The nanobody in this study covers a largely hydrophobic patch on the cell filamentation protein Fic from an unclassified Fibrobacter. The patch runs along the end of a helix and into the loop that follows, with an acidic residue from another loop at its edge.

Target sequence: MNTTDKKGEIVIYVSDDGSSHLEVKLENETLWLTQKAMAELFEVGVPAISKHLKNIFEEGELEEYNLDAIISVGYRINSSRATQFRKWASQILKEYIVKGFALDDKHRRYS

Starting nanobody: QVQLQESGGGLVQAGGSLRLSCAASGNIDSINSMGWYRQAPGKEREFVAAISRSGISAYADSVKGRFTISRDNAKNTVYLQMNSLKPEDTAVYYCASDKGIYWGQGTQVTVSS

Modelled complex:
């Protein structure tokens, strides 16, 4: 459990081929990665991630990047992995919303 | 306190459409998610759909592809567009907030064959 992010929690992403295992921060109803984590996800070096971030965004470098930024960079580098991550992220965020809305989470006990 | 008021229920033929609305008033900053449950006679209340303040939505498997939840934060109103309605969708539909803290009075939806 990550107690340093008062609303955040850590979820684990595993790519379809099993080659990537990432700790992804869920906070403010989106998902966050560092540049290093994006480099691992898309199987490139950090300089490639940094270059694409500069081309897409005019802001300076940040500690973490949200889902929209991750996907924008990913489609430029490795669209297959960006698609896989986006599908996983969508499901995780939907599950998070149901958990916060639903009266009982009986399924957590069984999984 | 938050008040939730549903509208838009009624009688419709199978295959038809209805749009439900849920307007929130009062201390609306205290709620994040809004959504819908439904309860048919003799059955347990079941989750239908939910949407967060940021617009992330989720659906029960039984309604995916037929129902769409949306949210207008300026009006503090959530909508449930129900298409391709089936007799099995007949129920009282309740608007609710996070963990069922606030509930509406319910609106009847009846789908005739």
């Amino acid at each position: 459990m990550n107690t340093t992010d008062k609303k955040g929690e850590i979820v684990i992403y595993v790519s379809d081929d099993g080659s990537s295992h990432l700790e992804v921060k869920l906070e403010n109803e989106t998902l966050w990665l560092t540049q290093k984590a994006m480099a691992e996800l898309f199987e490139v070096g950090v300089p490639a991630i940094s270059k694409h971030l500069k081309n897409i965004f005019e802001e300076g470098e940040l500690e973490e990047y949200n889902l929209d930024a991750i996907i924008s960079v990913g489609y430029r580098i490795n669209s297959s992995r960006a698609t896989q991550f986006r599908k996983w992220a969508s499901q995780i965020l939907k599950e998070y919303i149901v958990k916060g809305f639903a009266l009982d989470d009986k399924h957590r006990r069984y999984s | 306190q938050v008040q939730l008021q549903e509208s838009g229920g009624g009688l419709v033929q199978a295959g038809g459409s209805l749009r439900l609305s849920c307007a929130a008033s009062g201390n609306i900053d205290s709620i994040n998610s809004m959504g819908w449950y439904r309860q048919a006679p003799g059955k347990e209340r079941e989750f239908v759909a939910a949407i967060s303040r940021s617009g992330i939505s989720a659906y029960a498997d039984s309604v995916k592809g037929r129902f769409t939840i949306s949210r207008d934060n300026a009006k503090n109103t959530v909508y449930l567009q129900m298409n391709s309605l089936k007799p099995e969708d007949t129920a009282v539909y309740y608007c609710a907030s996070d963990k069922g803290i606030y509930w509406g009075q319910g609106t009847q939806v009846t789908v005739s064959s």

Residues are numbered sequentially along each chain, not by an antibody scheme. All structures and binding outcomes here are predictions, with no experimental affinity data behind them.

In the starting complex, the binder's S33, Y37, F47, A50 and A96 surround the target's F101. Binder I56 lies against the helix at L93, K94 and I97, while binder N32, S52 and S54 hydrogen-bond to target E29. Each design is made from the template, the best sequence so far, and compared with it.

## Design 1: A96P

A96P in the binder's CDR3 is predicted to weaken binding greatly. The original alanine rests against target F101, but with proline the complex has no reliable placement. Proline lacks an amide hydrogen and restricts the backbone, so it may distort the base of the loop.

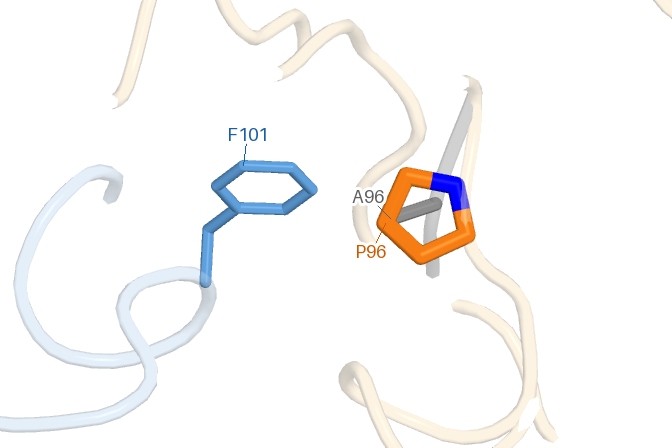
A96P beside target F101, overlaid on the earlier pose, with the old side chain gray, the new one orange and target residues blue. Only one of the repeated predictions is pictured each time, with dashes for its possible hydrogen bonds; the description keeps to bonds found in a majority of the models.

## Design 2: A50W and K99Q

After A50W in CDR2 and K99Q in CDR3, the modelled interface is plausibly far less stable. Binder A50 touches target F101, and binder K99 hydrogen-bonds to the backbone of target K99, F101 and A102. The variant finds no convincing pose. Tryptophan may crowd F101, and glutamine gives up lysine's charge and reach, but their effects cannot be separated.

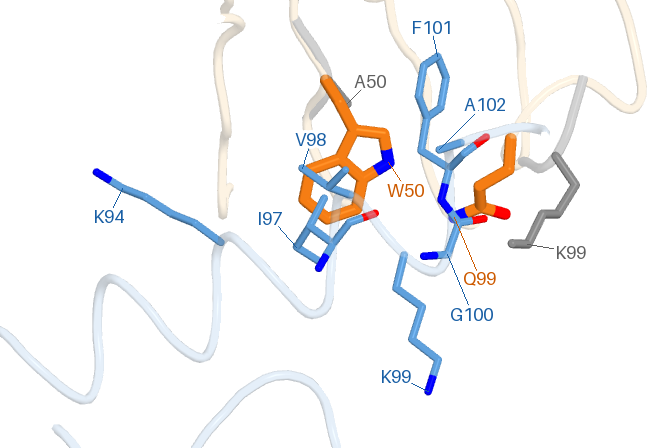
A50W and K99Q on the earlier pose, with target K94 and I97 through A102.

## Design 3: S54I

For the CDR2 variant S54I, we'd expect weaker binding than the template's. Isoleucine cannot make serine's hydrogen bond to target E29 and leans on target T30 instead. Binder N32 and S52 also lose their bonds to E29, although S33 gains one, and binder Y37 shifts its backbone partner from target L103 to F101. The small hydroxyl at position 54 seems to help organize the polar network around the glutamate.

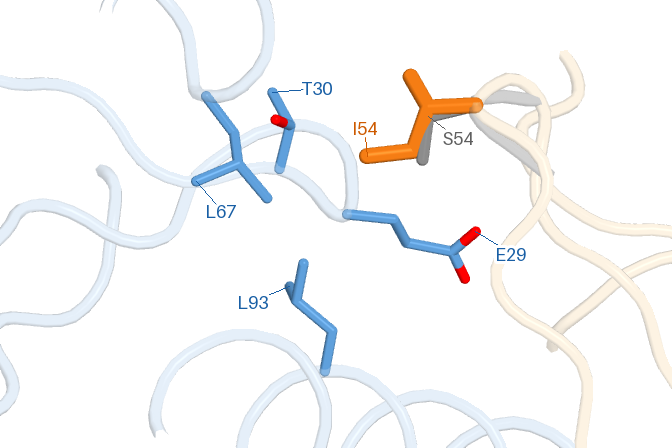
S54I with target E29, T30, L67 and L93, the old binder laid onto the new pose.

## Design 4: A96M

For A96M in CDR3, the computed call is better. Alanine reaches only target F101, whereas methionine lies against both F101 and L103, and binder Y37 gains contact with target A102. A flexible, nonpolar side chain probably fills spare room between these hydrophobic residues without constraining the backbone as proline does. This design becomes the template.

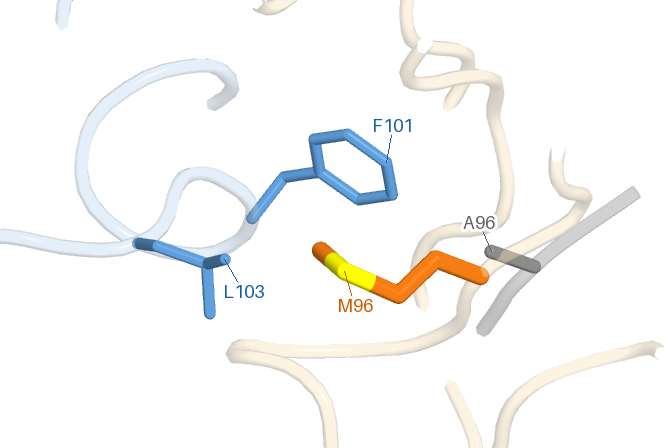
A96M with target F101 and L103.

## Design 5: S33N and S52D

Where S33N in CDR1 and S52D in CDR2 are made, predicted affinity falls steeply. In the template, binder S33 touches target F101, while S52 bonds to E29 and meets I97. No dependable pose emerges for the pair. Aspartate would put a negative charge beside the glutamate, a plausible penalty, though the asparagine may contribute too.

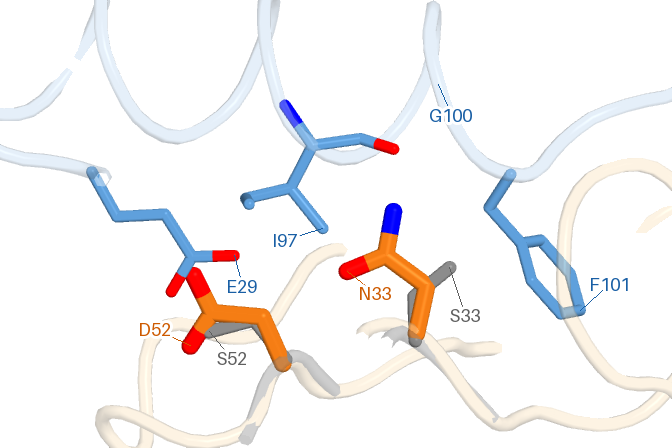
S33N and S52D on the earlier pose, with target E29, I97, G100 and F101.

## Design 6: S54R and D98G

S54R in CDR2 with D98G in CDR3 is predicted to weaken binding sharply. Arginine might seem a natural partner for target E29, but it replaces a short hydrogen-bond donor with a much longer one. Binder D98 only grazes target G100 and F101, and glycine there could loosen the loop. The complex cannot be placed with confidence, leaving both explanations open.

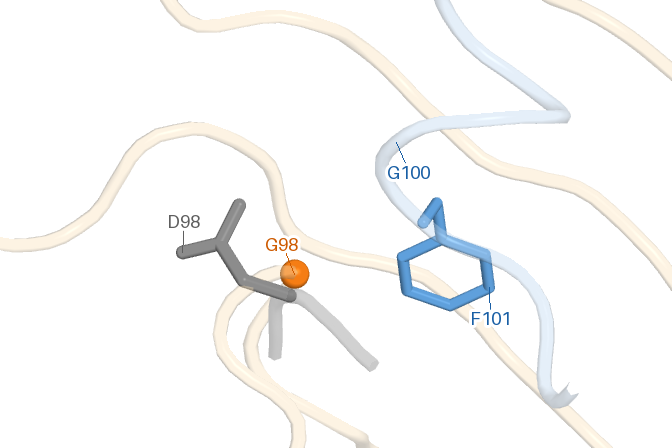
D98G on the earlier pose, with target G100 and F101.

## Design 7: G35F and S54K

With G35F in CDR1 and S54K in CDR2, the computed interface is plausibly much less stable. Binder G35 lies just within reach of target F101, so an added ring may take space that F101 needs. Lysine also removes the hydroxyl that bonds to target E29. No settled pose is available to show which matters more.

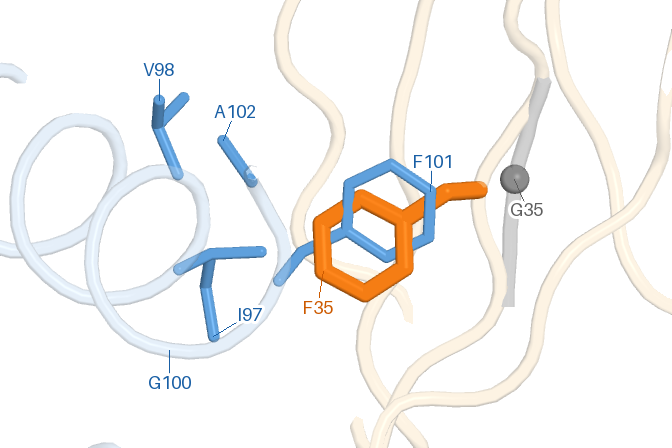
G35F on the earlier pose, with target I97, V98, G100, F101 and A102.

## Design 8: S54R and D98S

For the variant with S54R and D98S, we'd expect far weaker binding than the template's, and its docking is again uncertain. Serine at binder position 98 is less flexible than glycine, yet brings no rescue. Both this design and design 6 lose the serine facing target E29 and the aspartate in CDR3, so either loss could be responsible.

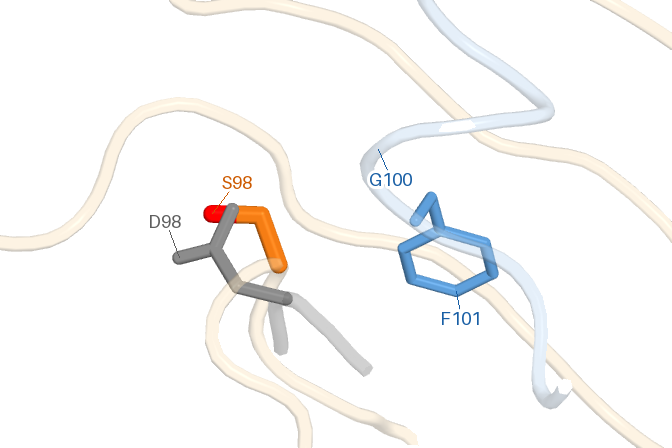
D98S on the earlier pose, with target G100 and F101.

## Design 9: G100S

For G100S in the binder's CDR3, the predicted call is much worse. The glycine merely brushes target F101 and L103, so its contacts do not explain why a credible pose disappears. Glycine can adopt backbone angles that other residues resist, and these may be needed to present the neighboring binder K99.

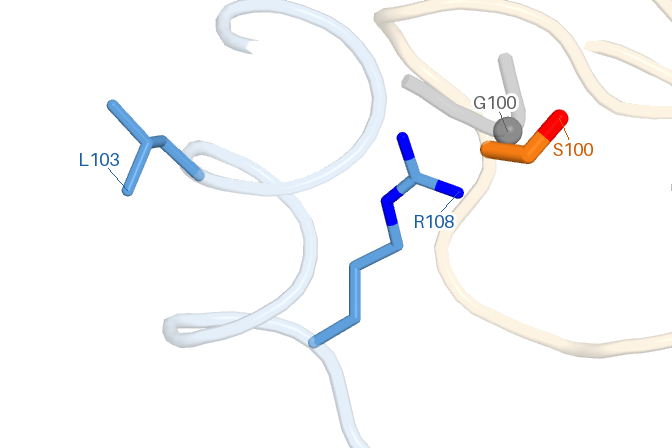
Binder G100S with target L103 and R108.

## Design 10: A50M and A58I

Where A50M and A58I are made in CDR2, modelled affinity drops a long way. Binder A50 sits against target F101, and A58 skims K94 and V98. The larger pair yields no trustworthy complex. As in design 2, added bulk at position 50 may hold the helix away, although neither design tests that position alone.

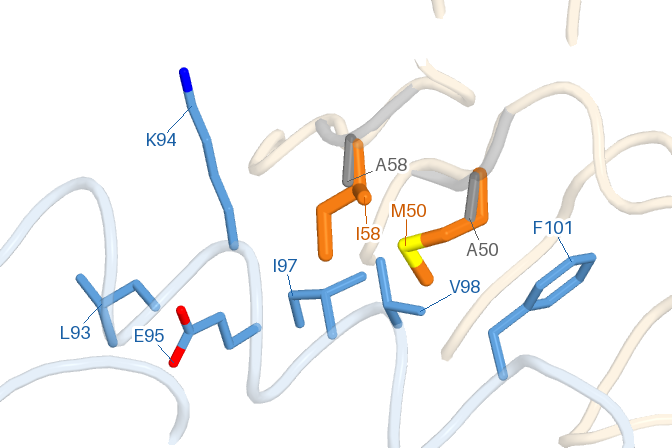
A50M and A58I on the earlier pose, with target L93, K94, E95, I97, V98 and F101.

## Design 11: S97M

S97M in the binder's CDR3 is predicted to weaken binding severely. The serine makes only marginal contact with target F101, and the variant has no well-defined pose. Methionine is favored next door at position 96, but adjacent side chains in an extended backbone point opposite ways. This one may disturb the binder's own loop instead of reaching the target.

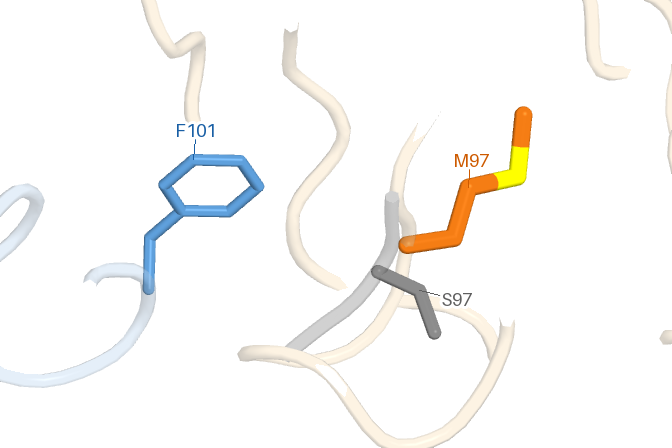
S97M on the earlier pose, with target F101.

## Design 12: S33W and S54R

After S33W in CDR1 and S54R in CDR2, the predicted interface is plausibly far less stable. A broad, rigid indole replaces the serine beside target F101, and the hydroxyl bonded to target E29 is lost. The binder's position becomes uncertain. Since S54R appears in other poorly rated designs, this says little about tryptophan itself.

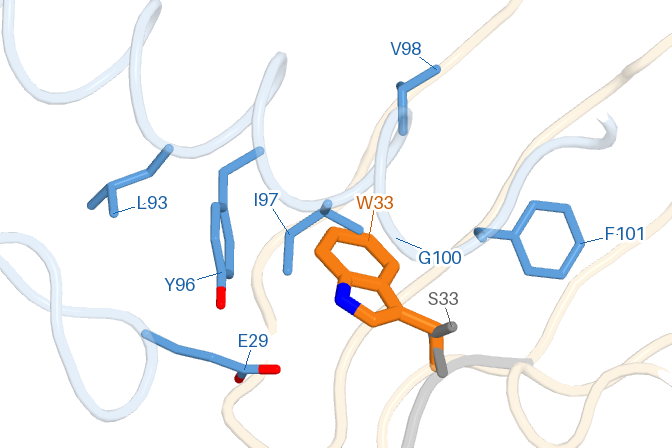
S33W on the earlier pose, with target E29, L93, Y96, I97, V98, G100 and F101.

## Design 13: G35V and K99A

For the variant with G35V in CDR1 and K99A in CDR3, we'd expect much weaker binding than the template's. In the template, binder K99 bonds to the target backbone and forms a salt bridge with target D104. Alanine can supply neither side-chain interaction, while valine adds branching close to target F101. Either could account for the lack of a reliable pose.

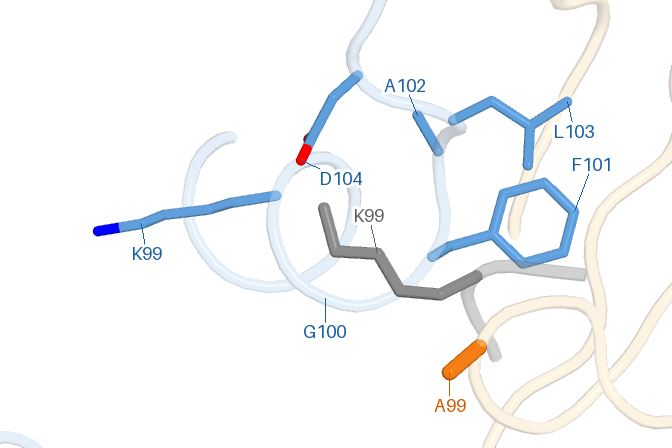
Binder K99A on the earlier pose, with target K99 through D104.

## Design 14: S54K and M96A

For S54K in CDR2 with M96A in CDR3, the computed call is far worse. Lysine lies along target E29 but hydrogen-bonds to the backbone of N28, forming no salt bridge with the glutamate. Alanine keeps target F101 and loses L103. The contact of binder Y37 with A102 and the salt bridge of binder K99 with D104 also go. Binder F47, Y59 and K64 pick up contacts with target Y110 and S111, apparently too little to compensate.

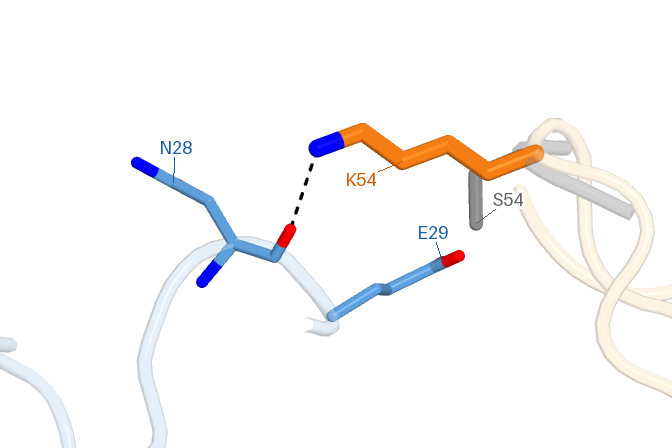
S54K with target N28 and E29.

## Design 15: S52N and S54I

Where S52N and S54I are made together in CDR2, predicted affinity declines steeply. Both serines that bond to target E29 are replaced, and no persuasive pose remains. S54I alone retained a pose in design 3, on the earlier template, which suggests that asparagine adds a difficulty of its own.

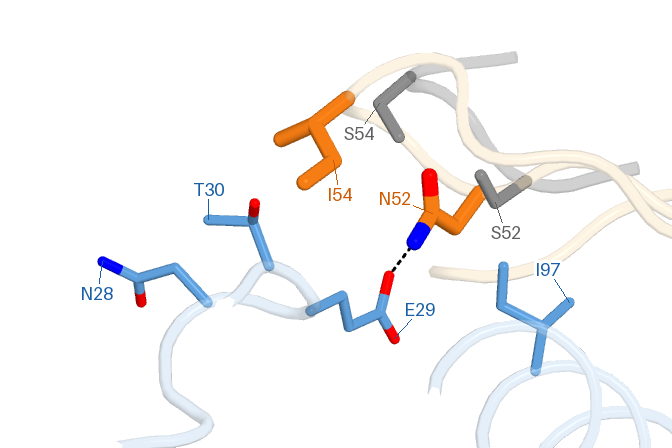
S52N and S54I with target N28, E29, T30 and I97.

## Design 16: S52N and M96A

S52N with M96A in the binder is predicted to weaken binding greatly. Restoring alanine removes the side chain that reaches target L103 and leaves the starting sequence with only S52N. The starting design has a defined pose and this one does not, which implicates the asparagine. It can hydrogen-bond, but may be too large for the space between target E29 and I97.

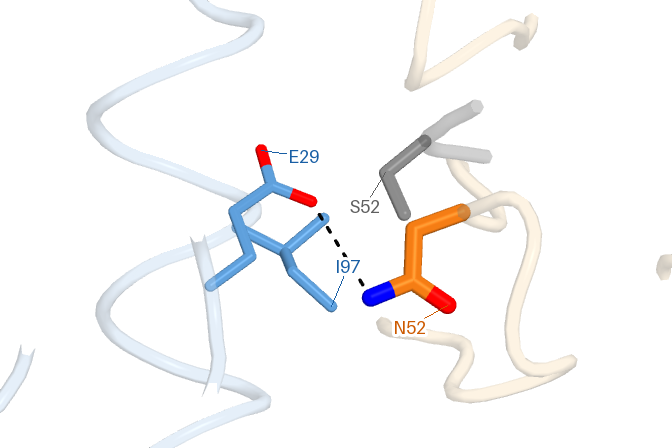
S52N with target E29 and I97.

## Design 17: S33R and S52G

After S33R in CDR1 and S52G in CDR2, the modelled interface is plausibly more stable. Where serine rested on target F101, arginine extends across Y96, I97, G100 and F101 and hydrogen-bonds to the backbone of Y96 and I97. Carbonyls at the end of a helix suit its positive tip, perhaps outweighing the like charge of target K6 nearby.

Glycine gives up the bond from binder position 52 to target E29, and binder N32 loses its bond too, but the backbones of binder R53 and S54 now engage the glutamate. Removing a side chain may let the loop approach or make room for the arginine. Neither mutation is tested alone, and both enter the template.

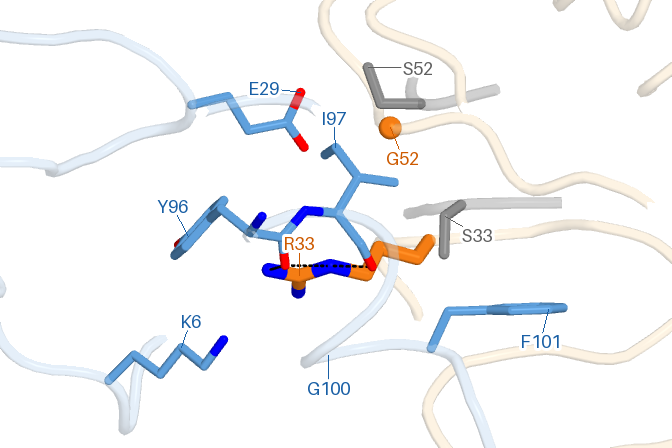
S33R and S52G with target K6, E29, Y96, I97, G100 and F101.

## Design 18: I51V and K99W

For the variant with I51V in CDR2 and K99W in CDR3, we'd expect far weaker binding than the template's. Binder I51 scarcely meets target I97, whereas binder K99 lies against G100 and F101 and bonds to the surrounding backbone. The variant cannot be docked convincingly. Losing the slender, charged lysine is the likelier cause, though every mutation at this position has a companion.

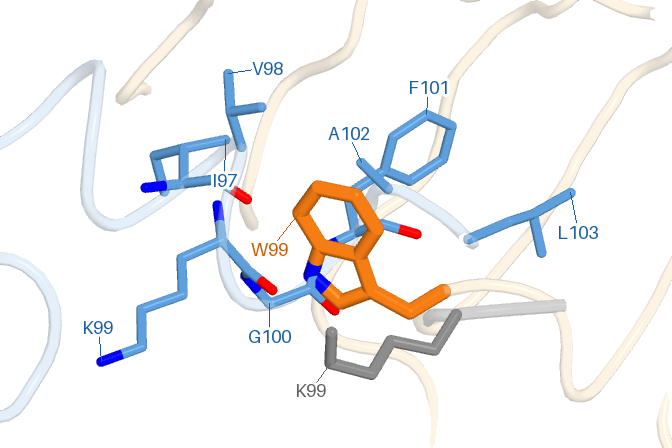
Binder K99W on the earlier pose, with target I97 through L103.

## What the target favors

The best design overall is design 17, which carries S33R, S52G and A96M. It is predicted to bind far better than the starting nanobody, with moderate confidence in the interface.

Final nanobody: QVQLQESGGGLVQAGGSLRLSCAASGNIDSINRMGWYRQAPGKEREFVAAIGRSGISAYADSVKGRFTISRDNAKNTVYLQMNSLKPEDTAVYYCMSDKGIYWGQGTQVTVSS

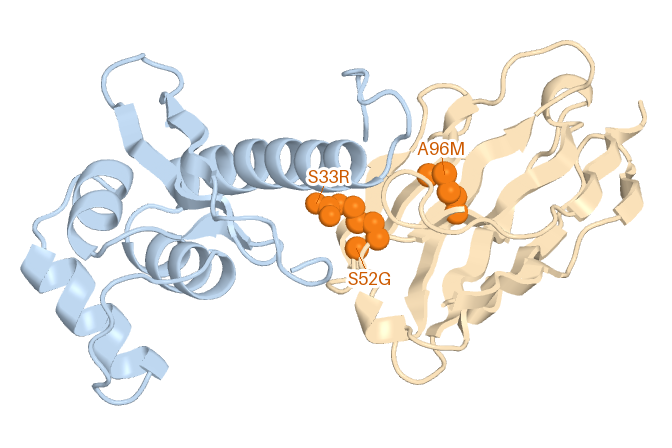
The final complex, with the target pale blue, the binder pale orange and side chains that differ from the start as orange spheres.

The predictions favor a close-fitting cradle for target F101 and L103. Binder Y37, F47 and W103 supply aromatic surfaces, and a flexible hydrophobic residue at position 96 reaches both target side chains. Binder I56 covers the adjacent face of the helix. Around the end of that helix, long positive side chains at binder positions 33 and 99 combine packing with hydrogen bonds to the target backbone.

Target E29 appears to prefer short-range donors: serine at binder position 54 and the CDR2 backbone, with glycine at 52 when arginine occupies 33. The predictions discourage larger residues at binder positions 52 and 54, even positively charged ones at 54, as well as proline at 96, methionine at 97 and serine in place of G100. On the less certain evidence of paired mutations, they also favor keeping binder positions 35, 50 and 58 small and retaining D98 and K99.